Client: The target is the phosphocarrier protein NPr: MTPEALDSPDETGPRRSATIANRRGLHARAAAKFVKLAATFDAQVIVGHRGTEVSGLSIMGLMMLAAAPGCCIDLRASGNQAEAVLDALCDLIDRKFDED

The starting design is an antibody Fv: VH: QVQLVQSGAEVKKPGSSVKVSCKASGGSVDFDFLSWVRQAPGQGLEYLGEVLFVDGKPNYNKKFKGRVTITADKSTSTAYMELSSLRSEDTAVYYCARDYYDLIRERFEGFYWGQGTMVTVSS VL: DVVMTQSPLSLPVTLGQPASISCRSSQSLVGSEKYATPNWFQQRPGQSPRRLIYKTSNRDSGVPDRFSGSGSGTDFTLKISRVEAEDVGVYYCMQENLYSATFGQGTKLEIK

Here is the predicted structure of the unmutated complex.
Amino acid sequence: MTPEALDSPDETGPRRSATIANRRGLHARAAAKFVKLAATFDAQVIVGHRGTEVSGLSIMGLMMLAAAPGCCIDLRASGNQAEAVLDALCDLIDRKFDED
Amino acid sequence: QVQLVQSGAEVKKPGSSVKVSCKASGGSVDFDFLSWVRQAPGQGLEYLGEVLFVDGKPNYNKKFKGRVTITADKSTSTAYMELSSLRSEDTAVYYCARDYYDLIRERFEGFYWGQGTMVTVSS
Amino acid sequence: DVVMTQSPLSLPVTLGQPASISCRSSQSLVGSEKYATPNWFQQRPGQSPRRLIYKTSNRDSGVPDRFSGSGSGTDFTLKISRVEAEDVGVYYCMQENLYSATFGQGTKLEIK
């Protein structure tokens, strides 16, 4: 174990990787559902794709990630419901945003 | 300035239908979820369903599925709720409510209610 | 289906005194499906509802700081530190997920 593993605040928050499977990817309705769901939890969410990170509350940011079907996105969260929001968002993604 | 303005009061006979409109102003409606909630006289609040303006697709409370139809017209920023096969227990004030997504601040910024529409179902 | 249970259903309070309203959710957390924390709404006599608190403890814009929310799990509380005459009305907790919402029965706050 190195000292660096103990110092990073980012290493204390939960993280997930999820694969986009719906036909249209992170288009407007999918992004709106994602943000609406995330916003109902007491947590902050950051979404990453190809080295770019955006807020999980930004519909336009999520759309601009250009995550197509088959792409992996990275989710990280902090706050009182950090684990719960990631579970819910991964479930939404796994259900293909309830489309297709 | 966000506002929701609903259509006027209605008196209906049992077995008929009512359609209530809700016009949103202030900001873009594209990413807004607009909900319908009713309140019978002296009673609490009861959720009917919602619609997302960008694609007009609704979700319904199972209790009302089959009798309620919720639609949205993005070009006029107006949502509609139609309740069919009316019964006397459907007498209530019907509210629309808007979960407003602020495009500039990039988050849901407020939750706003219409003034309510009284629907009276009587013989 | 989630049931939101409020107590008390009737709450007479002396002006200037504190008030506390409880809300309990019937649904526990299961697997990847979780309910977000509740919102609190105020409905003054003859008016439309107004959101006071979202996500358990966040005051909505324009809500006086005498209103506060707290809680976790299935147990949540709305507090008014000093009740004013304008606070008369019915208070509702509400829990929602992406596709539905459920309100508590309401708590009628009155000045005694």

How does it sit?

Consultant: All structures and binding effects here are computed predictions, not measurements. Numbering runs sequentially along each chain; binder residues are marked VH or VL, and the rest are NPr's.

VH F31 lies against I59 and M60, while VH F33, VH L52 and VH F108 cover the helix from R29 to K36. VH Y101 hydrogen-bonds to the backbone of L57 and I59. Salt bridges join VH D55 to R29 and VH D99 to K36. The VL loops gather around T40 and reach D87 and D98.

Client: Should the variant with VH F33Q, VH L52S and VL K55S be considered a downgrade from the start?

Consultant: Yes, a large predicted downgrade. The original side chains touch R29, A32, K36 and T40. The variant cannot be placed reliably, so its contacts are unknown, though losing hydrophobic cover on the helix is a plausible cause. The start remains the incumbent.

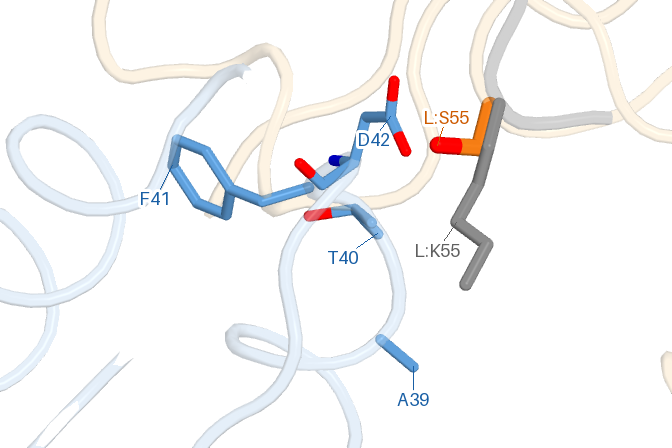
VL K55S is laid onto the earlier pose near target A39, T40, F41 and D42, with the old side chain gray, the new one orange and target residues blue. Dashes in these pictures mark polar contacts in a single prediction; the discussion ignores those that don't recur across predictions.

Client: Evaluate VH F31W, VH D102S and VL S32R against the incumbent.

Consultant: This variant probably outperforms it, and takes its place. VH W31 keeps I59 and trades M60 for A28 and M63. VL S32 only grazes D91, whereas arginine forms a salt bridge with it and bonds to the D87 backbone, suiting that acidic patch. VH 102 has no steady contact either way, and VH D99 loses its bridge to K36. No single swap can claim the gain.

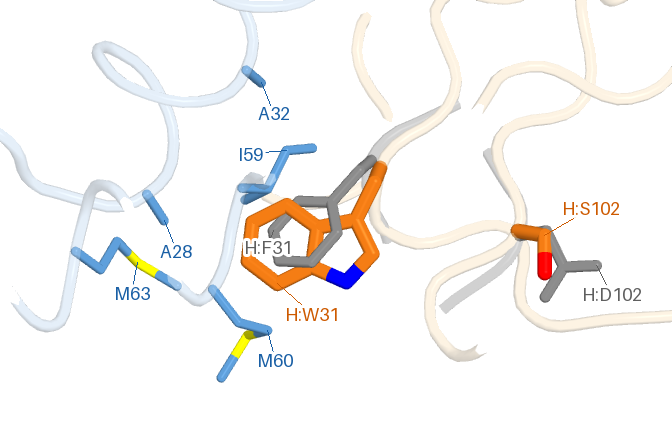
VH F31W and VH D102S are shown with target A28, A32, I59, M60 and M63.

Client: True or false: VH Y101F, VH L103M and VH E106D together strengthen binding.

Consultant: False; predicted binding gets much weaker. Without its hydroxyl, VH 101 still touches I59 but loses V35 and its backbone hydrogen bonds. VH M103 only brushes M60, where leucine rests firmly. VH D106 keeps S58 and adds bonds to the backbone of I59 and M60, apparently without compensating. The hydroxyl is a suspect, but is not isolated.

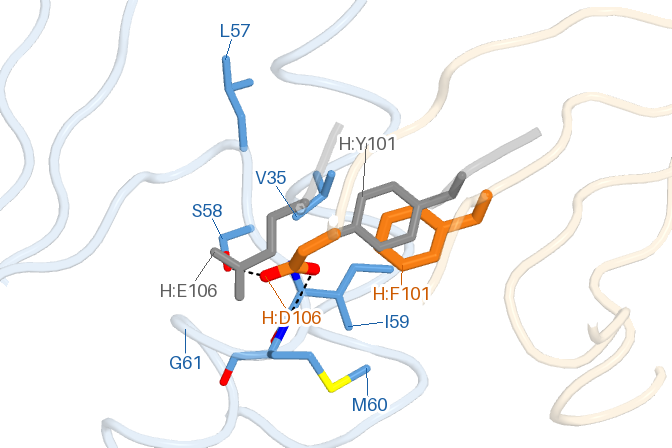
VH E106D and VH Y101F are shown with target V35 and L57 through G61.

Client: Is combining VH Y101I, VH F108N and VL T37H a downgrade?

Consultant: Yes, a large one in the predictions. VH I101 keeps V35 but lets go of L57 and I59. The small, polar VH N108 loses the ring's contacts with V35, K36 and A39. VL H37 leans on T40 and F41 instead of bonding to the T40 backbone. Any of these losses could contribute.

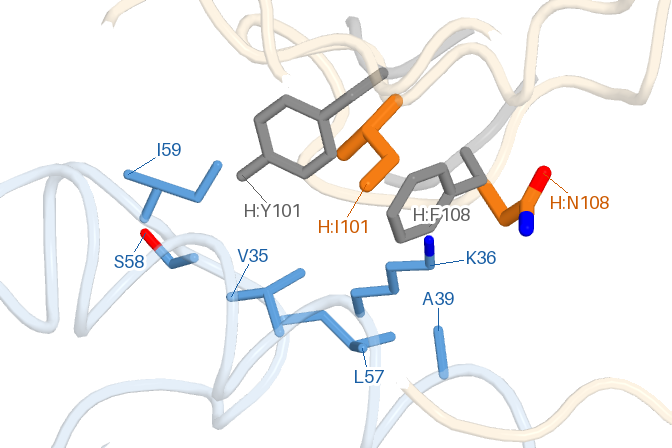
VH Y101I and VH F108N are shown with target V35, K36, A39, L57 and I59.

Client: How does VH R107Q compare with the incumbent?

Consultant: It probably matches it. Neither side chain holds a steady target contact in this comparison, so the charge seems dispensable. The swap is not kept.

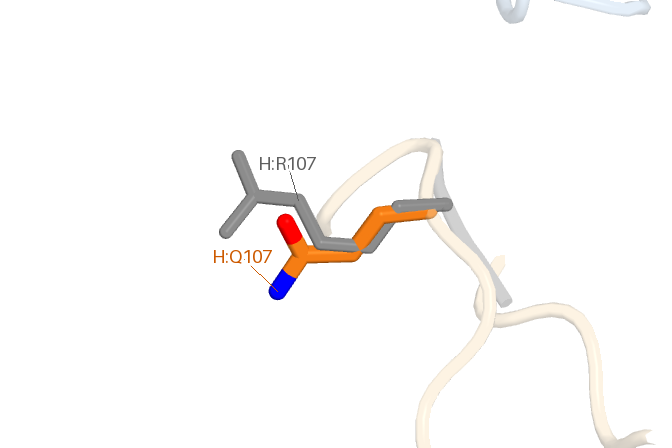
VH R107Q is shown with no target residue close enough to draw.

Client: True or false: VH D99L strengthens binding.

Consultant: True, predicted binding improves, and this becomes the incumbent. The aspartate has no steady contact by now, while leucine lies against K36. Lysine has a long hydrocarbon stem, which may favor a nonpolar neighbor over a poorly paired charge. The gain comes even though VH Y101 loses V35 and its bond to L57.

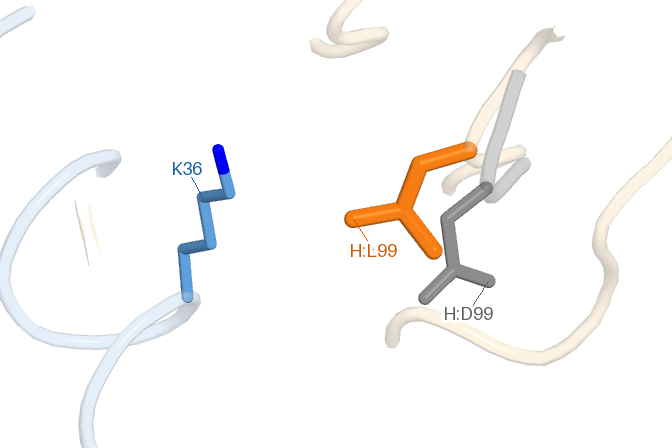
VH D99L is shown with target K36.

Client: Should a step with VH W31F, VL V30F and VL T37N count as a downgrade?

Consultant: No, a predicted upgrade, and all three carry forward. VH F31 gives up A28 and M63 and regains M60, while VH V54 picks up A28. VL N37 keeps the T40 backbone bond and adds one to Q81. VL 30 goes from grazing D87 to no steady contact. This step cannot separate their contributions.

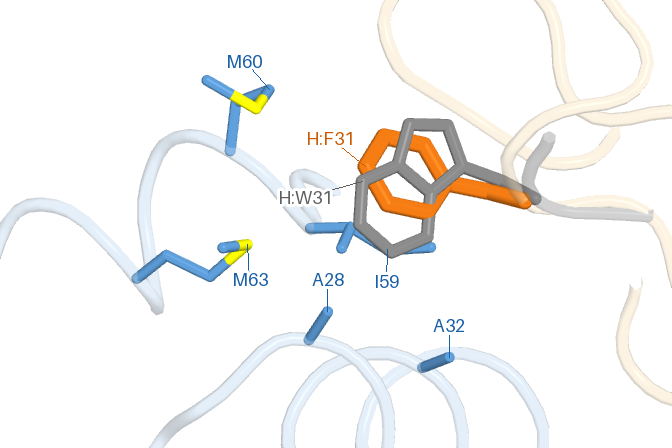
VH W31F is shown with target A28, A32, I59, M60 and M63.

Client: Evaluate VH F33L, VH L52I and VL A36V together.

Consultant: They probably underperform the incumbent. VH L33 keeps K36 but loses A32, and VH I52 loses both R29 and A32. VL 36 only skims Q81 either way. Both VH replacements are still hydrophobic, which suggests that shape matters along this helix.

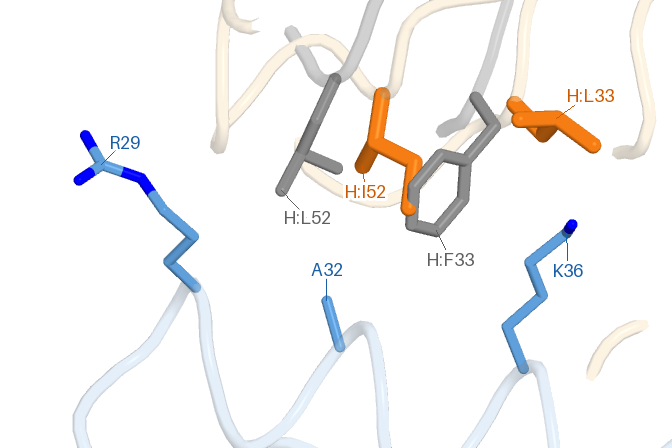
VH F33L and VH L52I are shown with target R29, A32 and K36.

Client: True or false: VL Y99D strengthens binding.

Consultant: False; predicted binding is essentially unchanged. Tyrosine touches K33 and hydrogen-bonds to D98, while aspartate loses both and puts a like charge near D98. The contacts do not explain why that is tolerated. Tyrosine stays.

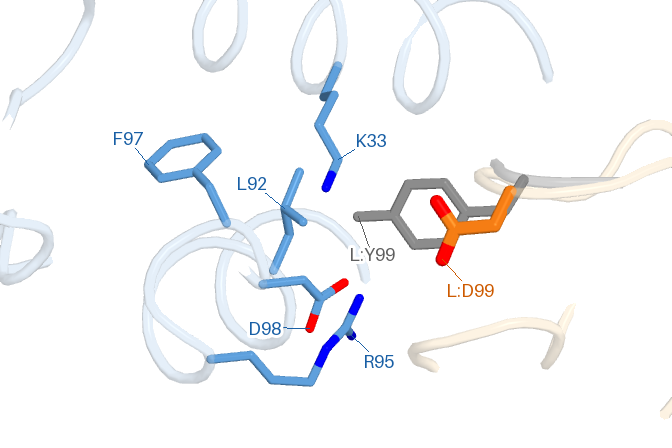
VL Y99D is shown with target K33, L92, R95, F97 and D98.

Client: Would VL N37T be a downgrade?

Consultant: No, essentially a lateral move in the predictions, so asparagine stays. Threonine keeps the T40 backbone bond and drops the one to Q81. That extra bond seems to add little, so the earlier gain may owe more to VH W31F or VL V30F.

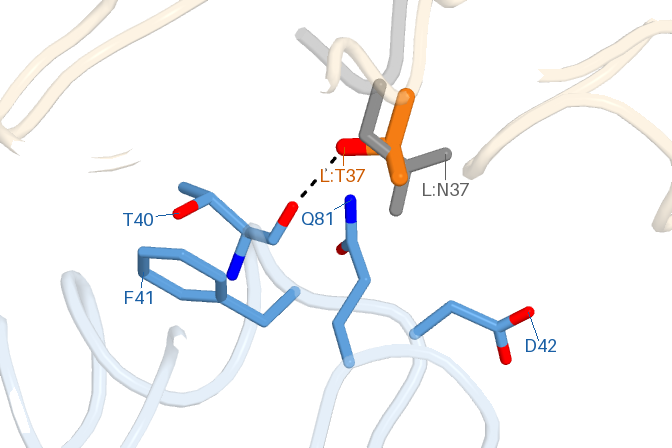
VL N37T is shown with target T40, F41, D42 and Q81.

Client: Evaluate VH F33Q on its own.

Consultant: It probably underperforms the incumbent by a wide margin. Glutamine gains a hydrogen bond to K36 but leaves A32. VH L52 also comes off R29 and A32, and VH L99 off K36. The ring appears to support a hydrophobic cluster that a polar bond cannot replace.

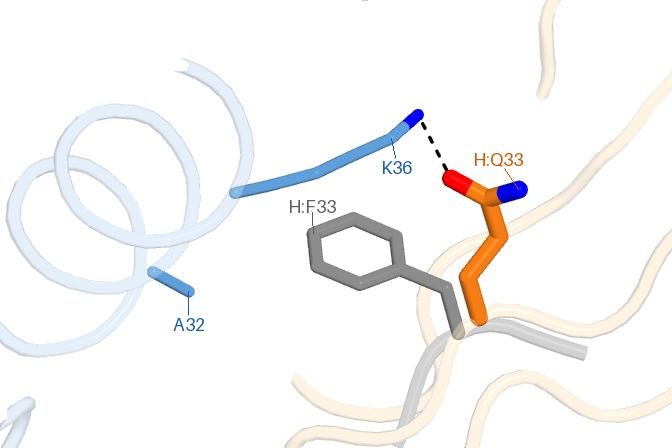
VH F33Q is shown with target A32 and K36.

Client: True or false: VH F31I strengthens binding.

Consultant: False; modelled binding gets much weaker. Isoleucine keeps I59 but misses M60, and VH V54 loses A28. Since phenylalanine and tryptophan both appear in improved designs, this patch seems to want a broad aromatic side chain.

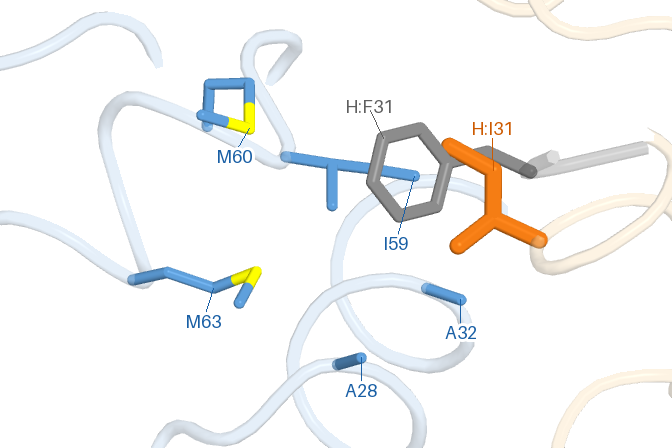
VH F31I is shown with target A28, A32, I59, M60 and M63.

Client: Is the variant with VH F31L, VH D55N and VH Y101R a downgrade?

Consultant: Yes, a large predicted downgrade, with no dependable pose to inspect. The swaps remove both rings from I59 and the charge that pairs with R29. Those losses are plausible causes, but the blame cannot be divided.

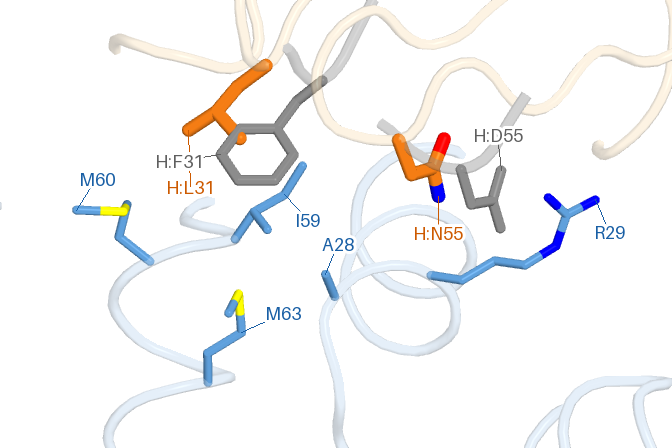
VH F31L and VH D55N are shown with target A28, R29, I59, M60 and M63.

Client: How does VL Y35I fare against the incumbent?

Consultant: It probably matches it, and is not adopted. Tyrosine rests on A84, while isoleucine just grazes Q81, and VL K55 gains a bond to the A39 backbone. The A84 contact may be minor, or its loss offset.

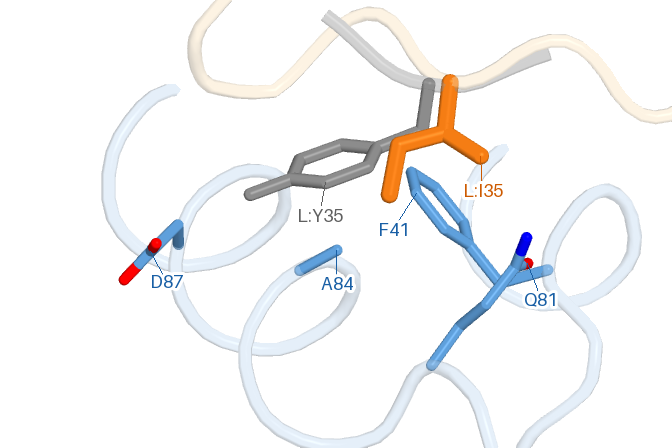
VL Y35I is shown with target F41, Q81, A84 and D87.

Client: True or false: VH I104S, VH F108T and VL N37L strengthen binding.

Consultant: False; computed binding gets weaker. VH F108 sits against V35, K36 and I59, whereas threonine scarcely reaches V35 and A39. VL L37 touches Q81 but loses the hydrogen bonds to it and T40. VH 104 has no steady contact either way. New bonds from VL K55 to the A39 and F41 backbone apparently fall short of compensating.

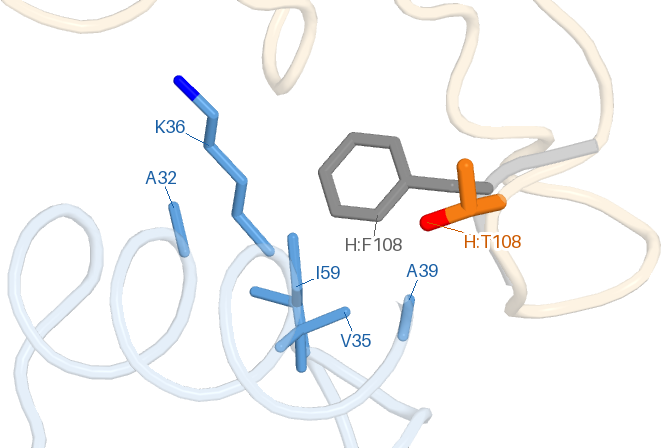
VH F108T is shown with target A32, V35, K36, A39 and I59.

Client: Which design comes out best overall?

Consultant: The one carrying VH D99L, VH D102S, VL V30F, VL S32R and VL T37N, with VH F31 restored. It is predicted to be far better than the start, with a confidently modelled interface: VH: QVQLVQSGAEVKKPGSSVKVSCKASGGSVDFDFLSWVRQAPGQGLEYLGEVLFVDGKPNYNKKFKGRVTITADKSTSTAYMELSSLRSEDTAVYYCARLYYSLIRERFEGFYWGQGTMVTVSS VL: DVVMTQSPLSLPVTLGQPASISCRSSQSLFGREKYANPNWFQQRPGQSPRRLIYKTSNRDSGVPDRFSGSGSGTDFTLKISRVEAEDVGVYYCMQENLYSATFGQGTKLEIK

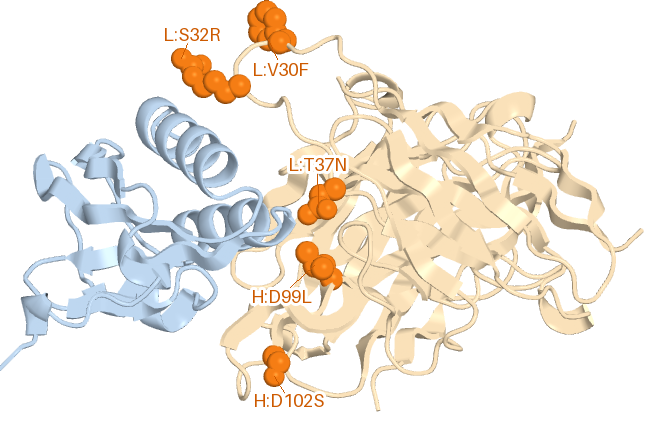
The whole final complex shows the target in pale blue and the binder in pale orange, with side chains that differ from the start as orange spheres.

Client: What does this target want from a binder?

Consultant: The predictions favor aromatic rings at VH 31, against I59 and M60, and at VH 33, against A32 and K36, with leucine at VH 99 beside K36. Single swaps support those choices.

With less certainty, grouped swaps favor VH L52 and VH F108 on the helix, VH Y101 bonding to the backbone near I59, VH D55 opposite R29, and VL R32 opposite D91. Either asparagine or threonine at VL 37 can bond to the T40 backbone. VH 107, VL 35 and VL 99 tolerate the swaps tried. Above all, the predictions argue against replacing the central VH rings with smaller or polar side chains, even for a new hydrogen bond.